How does a small protein grip a surface where greasy and aromatic side chains lie among charged ones, many of them on loops? Covering the nonpolar groups is generally favorable, but any polar group that loses its water needs a new partner. That is the problem at this site on a polysaccharide deacetylase family protein from Bacillales.

The target sequence: MENKFLMPIYYGNEAIPMISFIVNVAWGNEHLINLLDLLKKRNISLTFFLEGRWVEQHPKLALMIKDSNHEIGNHAYSHKDMRSLSAEEIRLEITKTNEIINEVLEVQPKYFTPPYGSFDTRVIEAAAQENMVTILWSLDTFDWKIENPNEIINNIAPNIENGSIILMHPTESSLKALPYLIEKALDKKLKIGSINEILKI

The starting design, a 74-residue minibinder that meets the target with two helices: SKEKENAIFAKYAKIFRKKVRELIAKFTDKLRNAGGEAYDKLAAKFNDALVKEKEKAMKQFYKERDELRAKEAQ

Co-folded model of the target and the binder:
Amino acid sequence: MENKFLMPIYYGNEAIPMISFIVNVAWGNEHLINLLDLLKKRNISLTFFLEGRWVEQHPKLALMIKDSNHEIGNHAYSHKDMRSLSAEEIRLEITKTNEIINEVLEVQPKYFTPPYGSFDTRVIEAAAQENMVTILWSLDTFDWKIENPNEIINNIAPNIENGSIILMHPTESSLKALPYLIEKALDKKLKIGSINEILKI
Amino acid sequence: SKEKENAIFAKYAKIFRKKVRELIAKFTDKLRNAGGEAYDKLAAKFNDALVKEKEKAMKQFYKERDELRAKEAQ
């Protein structure tokens, strides 16, 4: 059994001058195309963690993410707090989402992130049985609550460092903050990539 | 205010990040040298410690946030 699957990741390899924004998608359809355009113009590929229910409801948007050369991760099925579920419900939230992502996108996710960052050993083991490493984050935009992009910038930019994993969602405030955060990372000589890229070595 | 509350959150997020690094350092050599059931037990212990530290940081954040709100309401 590969031990890497049982340890959640909060930040990447600090020896590599790279960061990642992870994008959790369960809502925010109206901002998604603009986010994808912004990333395309800057030649940036990220990891998008998709809720399985959202993929079922919006397969065309999910395909746009995949076709824009982004890595696809699993964000459970229904955005429930995984610690409140039975072991069987945890397994189904993860496996059903992988089935849907495979059917719609022809992708086998390598990475899982739990709703609310909520996990216990059962959650990590269920993701590991699907050959997925559990990803969390070292920096959180709180863009679902913070509407002023300058607040997001002020909270995030000073703390960006090698291996930072920054949580965001498809929101107006993150969309407005992201160009500055990208520029700040580049000023620090940091590349921006997907989870698969930031975890190399 | 929102700015002060966000600063309190950033403070406890930084404390939590430091605790994560400390826990990784504490468990790395033990996990590297463990196999099979010994690794699984150590990994579970490590994961439990992470959850506890996150919950502790959030509790401290809410306490300080609520004290700020009470002070500003005076």

All structures here, and all verdicts on whether binding rises, falls or holds, are computed rather than measured. Each step changes the parent sequence, meaning the best design so far, and is compared with it.

Step 1. In the computational model, does K54M tighten or loosen the complex with the target?

Result: It loosens the modelled complex. In the parent sequence, K54 on helix 2 hydrogen bonds to the backbone of target Y116 and G117. Methionine has a similar reach but no side-chain donor, a likely reason for the loss. The variant has no reliable pose in which to check this.

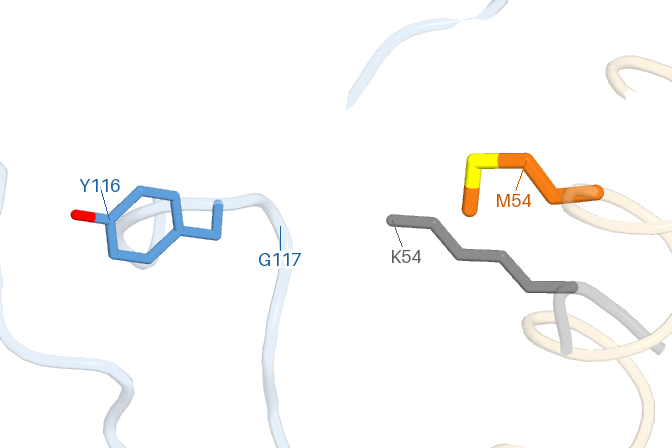
K54M beside target Y116 and G117, with the old side chain in gray, the new one in orange and target residues in blue. Dashes in these pictures mark polar contacts in a single prediction; the text counts only contacts that most of the models share.

Step 2. What verdict describes the predicted binding consequence of R21D/F46G?

Result: Decline. Binder R21, on helix 1, lies against target Y11 and forms salt bridges with target E14 and E161, while F46, on helix 2, covers target M7. The variant cannot be placed with confidence. Aspartate could repel the glutamates and glycine removes the ring, so either change may be responsible.

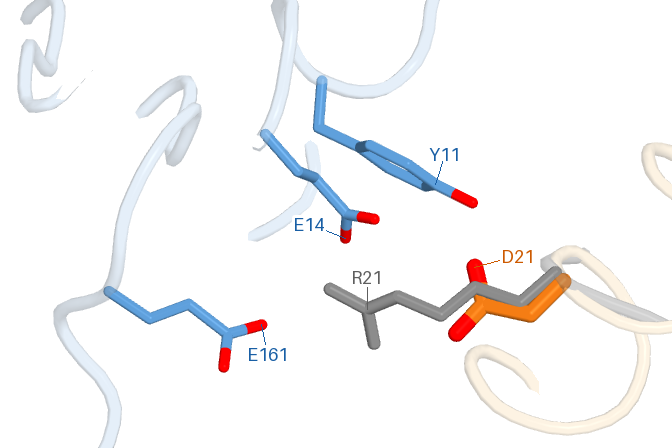
R21D near target Y11, E14 and E161, with the variant laid onto the parent's pose.

Step 3. What does F9Y do to the binder's predicted affinity for the target?

Result: Lowers it. F9, on helix 1, rests against target F142. Tyrosine adds only a hydroxyl, yet no dependable pose emerges. Perhaps that polar group is costly to accommodate in an aromatic contact.

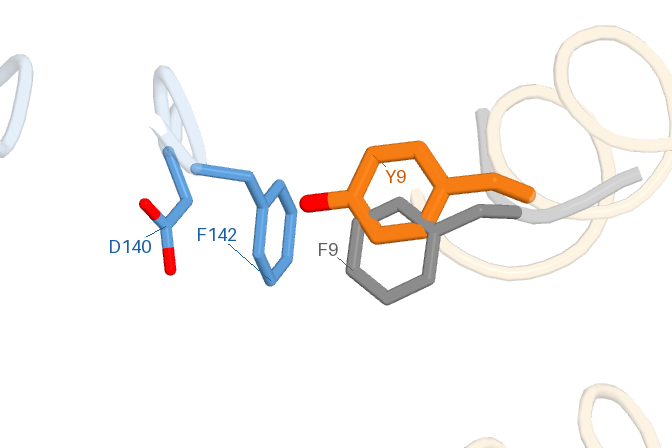
F9Y near target D140 and F142, with the variant superimposed on the parent's pose.

Step 4. Is N47T a neutral change as far as predicted binding goes?

Result: No, it's strongly beneficial in the model. N47, on helix 2, hydrogen bonds to the backbone of target L6 and touches target F119 and I124. Threonine gives up that bond and sits against target F119 and D120. The pose shifts: binder D40 and A43 take over from Y39 against target L6, and binder F46 reaches target P8.

The compact, branched side chain may let the helix settle better on this surface. N47T joins the parent sequence.

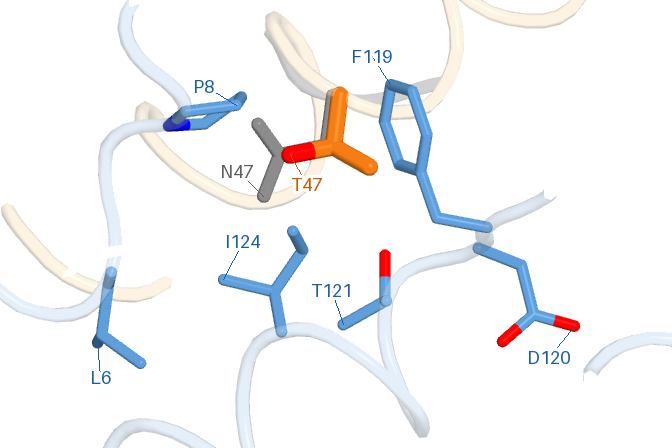
N47T among target L6, P8, F119, D120, T121 and I124.

Step 5. Can R17T/T47N out-bind the parent sequence in the model?

Result: No, it is predicted to fall far short. R17, on helix 1, contacts target L139 and hydrogen bonds to target N159, whereas T17 bonds to target N155. The restored N47 keeps target F119, loses D120 and bonds to target Y10, all in a different pose. Undoing the previous gain probably hurts, but its share cannot be separated from that of R17T.

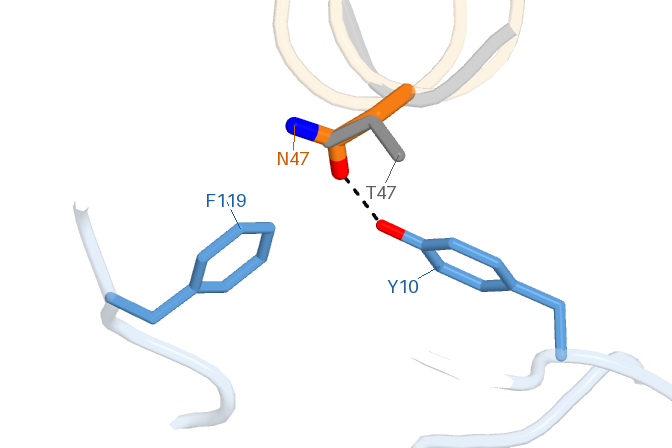
T47N beside target Y10 and F119, with the old binder laid onto the new pose.

Step 6. Does A10I/Y39F tighten or loosen the modelled complex?

Result: It tightens the modelled complex. On helix 1, A10 only grazes target N155, while the larger isoleucine packs against it. On helix 2, position 39 touches target N3 and M7 with or without its hydroxyl. Elsewhere, binder F9 gains target W144 and K145, and binder A13 meets target F142. Packing is lost between binder N6 and target E151, and between binder A43 and target L6.

A better seated helix 1 could explain the gain, though neither change is tested alone. Both join N47T in the parent sequence.

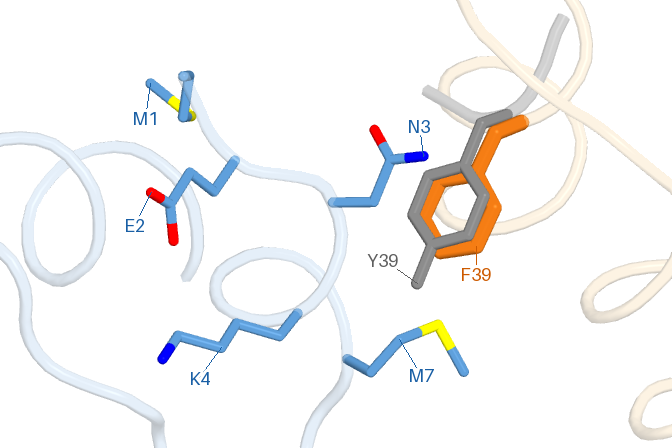
Y39F with target M1, E2, N3, K4 and M7.

Step 7. What is the expected consequence of E3K/F9Y for binding?

Result: Decline, and a steep one. E3, on helix 1, sits near the like charge of target E151, but lysine finds no lasting partner there. Y9 keeps target F142 and hydrogen bonds to the backbone of target D140, losing W144 and K145. The shifted pose adds contacts, including a salt bridge from binder R17 to target E161, but breaks the bridges from binder K2 and E5 to target E147 and K145. The new contacts apparently fail to repay the losses.

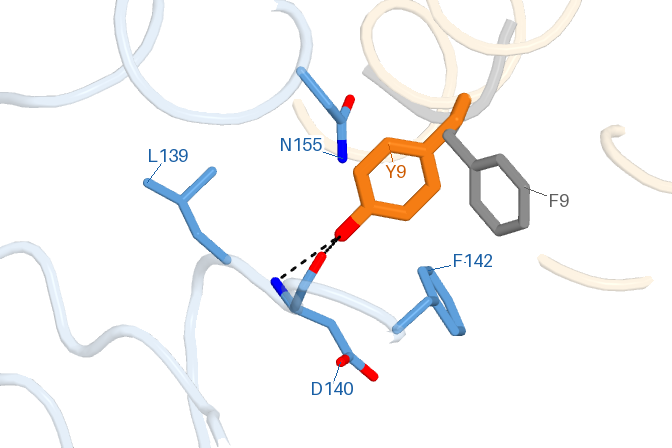
F9Y among target L139, D140, F142 and N155, with the old binder laid onto the new pose.

Step 8. What does F39Y/F46L do to computed affinity?

Result: Lowers it sharply. Binder residue 39 leaves target N3 and M7 to touch target T121 and hydrogen bond to the backbone of target L6. Where binder F46 covers target M7 and P8, leucine merely brushes target Y10. The pose moves, and helix 1 loses contacts with target W144, K145 and I146. The two phenylalanines may help align the whole binder, though their individual roles are unresolved.

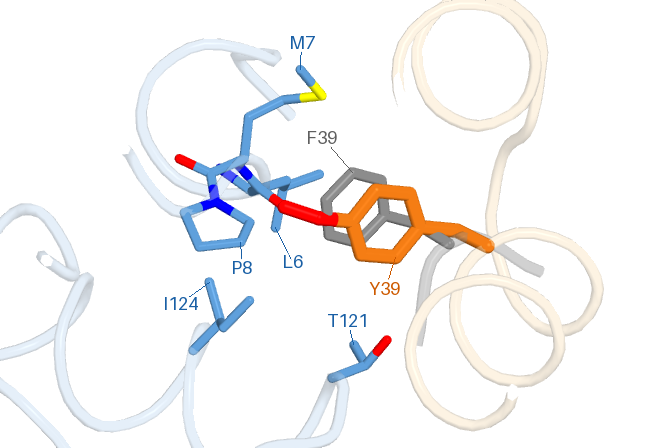
F39Y with target L6, M7, P8, T121 and I124, the old binder superimposed on the new pose.

Step 9. Is R17S neutral for predicted binding?

Result: No, the model finds it highly detrimental. Binder R17 leans on target L139, and the serine variant has no trustworthy pose. Arginine offers a long hydrocarbon stem as well as a charge, and serine is probably too short to replace it. Threonine also loses this contact in step 5.

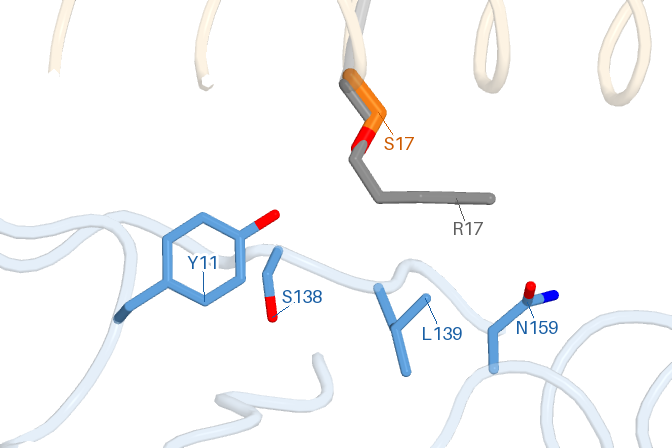
R17S near target Y11, S138, L139 and N159, with the variant laid onto the parent's pose.

Step 10. Can F9Y alone out-bind the current parent sequence in the model?

Result: No, its predicted binding is far weaker. Binder F9 now nestles against target F142, W144 and K145, and the tyrosine variant yields no convincing arrangement. So F9Y is harmful even without E3K. Together with steps 3 and 7, this suggests that the patch prefers a ring with no polar tip.

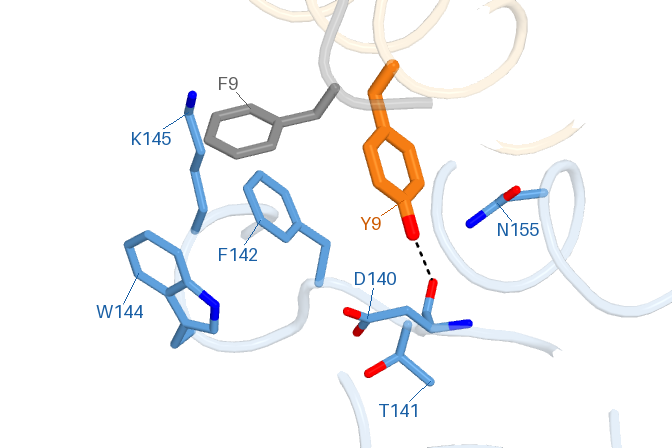
F9Y among target D140, T141, F142, W144, K145 and N155.

Step 11. In the model, does A13G make the complex tighter or looser?

Result: The modelled complex is much looser. The methyl group of A13, on helix 1, touches target F142. Glycine removes it and also tends to destabilize helices. Either effect could matter, and the variant's placement is too uncertain to tell them apart.

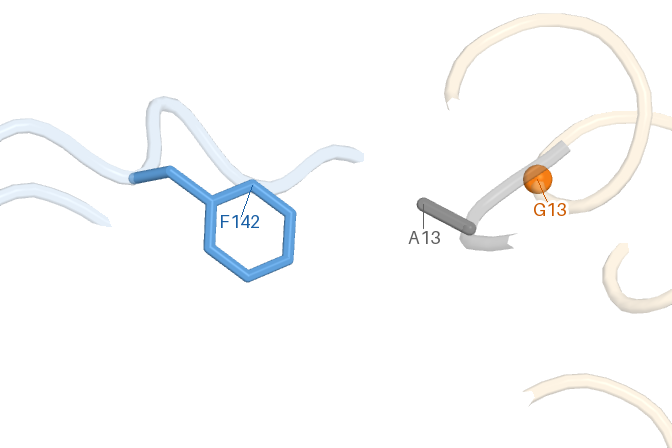
A13G beside target F142.

Step 12. Which word sums up the predicted effect of K54R on binding?

Result: Decline, by a wide margin. Arginine keeps the positive charge of the lysine that bonds to the backbone of target Y116 and G117, yet the variant has no well-defined pose. Since methionine also loses here, this loop may need lysine's small ammonium tip, for which arginine's broad, flat end is a poor substitute.

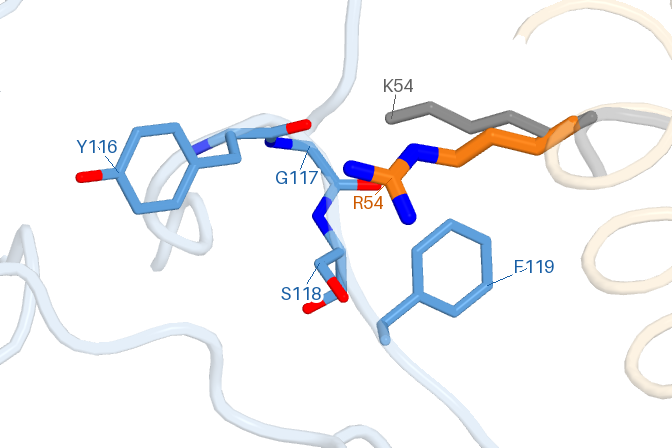
K54R near target Y116, G117, S118 and F119, with the variant laid onto the parent's pose.

Step 13. How does T47M affect the binder's predicted affinity?

Result: Lowers it greatly. Methionine keeps target F119, lets go of D120 and reaches target P8, T121 and I124. Binder F39 gains target L6, but binder F16 loses target Y10 and binder F46 loses target P8. The longer side chain may make its own contacts at the expense of others, which fits threonine's advantage over the larger asparagine too.

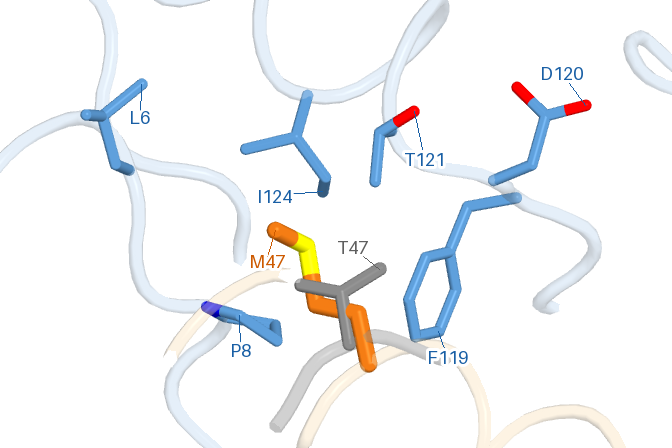
T47M among target L6, P8, F119, D120, T121 and I124.

Step 14. As far as computed binding goes, is N6Q a neutral change?

Result: No, it's predicted to be very detrimental. N6, on helix 1, touches target I146 and hydrogen bonds to target E151. Glutamine carries the same amide one carbon farther out, which may spoil that geometry. With no reliable pose for the variant, this remains an inference.

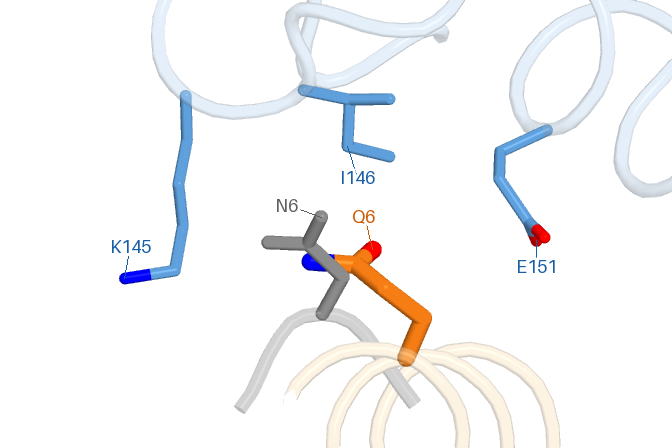
N6Q beside target K145, I146 and E151.

Step 15. Is F16V/L31V expected to out-bind the parent sequence?

Result: No, it falls far short in the prediction. On helix 1, F16 lies against target Y10 and L31 against target M7. Neither valine keeps a steady contact, although binder R17 picks up target N159. Valine is nonpolar too but seems to lack the reach, and the loss cannot be assigned to one position.

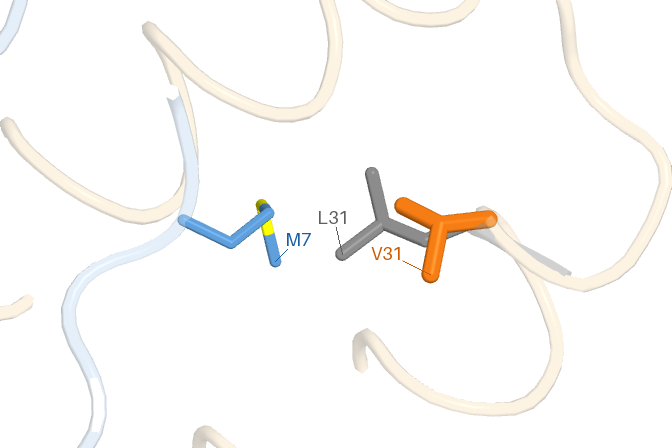
L31V beside target M7.

The best design overall comes from step 6 and carries A10I/Y39F/N47T. Its predicted binding is far better than that of the start, and its interface is modelled with confidence.

The final sequence: SKEKENAIFIKYAKIFRKKVRELIAKFTDKLRNAGGEAFDKLAAKFTDALVKEKEKAMKQFYKERDELRAKEAQ

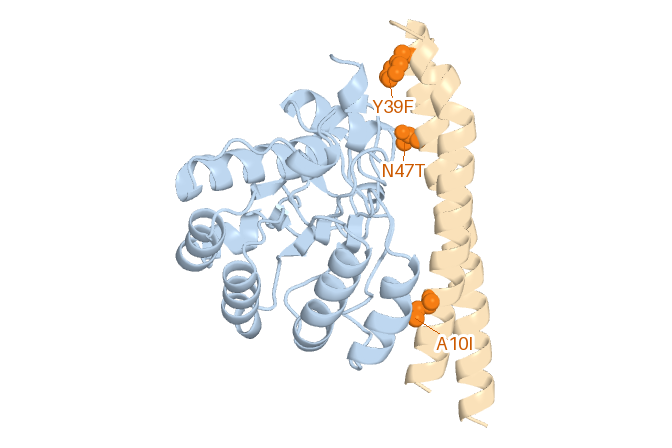
The whole final complex, with the target in pale blue, the binder in pale orange and the side chains that differ from the start as orange spheres.

What does this target want from a binder? Along helix 1, the predictions favor phenylalanine at 9 and alanine at 13 against target F142, a short amide at 6 for target E151, and a long side chain at 17 for target L139. On helix 2, they favor compact threonine at 47 beside target F119 and D120, and lysine at 54 for the backbone of target Y116 and G117.

Other preferences rest on paired changes and are less certain. Binder I10 and F39 are favored together. The best model also keeps large nonpolar side chains at 16, 31 and 46 over target M7, P8 and Y10, and a positive charge at 21 facing target E14 and E161.

The predictions argue against trimming these contact residues, adding a hydroxyl at binder position 9, or lengthening the side chain at 6, 47 or 54. Keeping the same charge or functional group is not enough at this site, where modelled binding appears to depend on the length and shape of each side chain as well.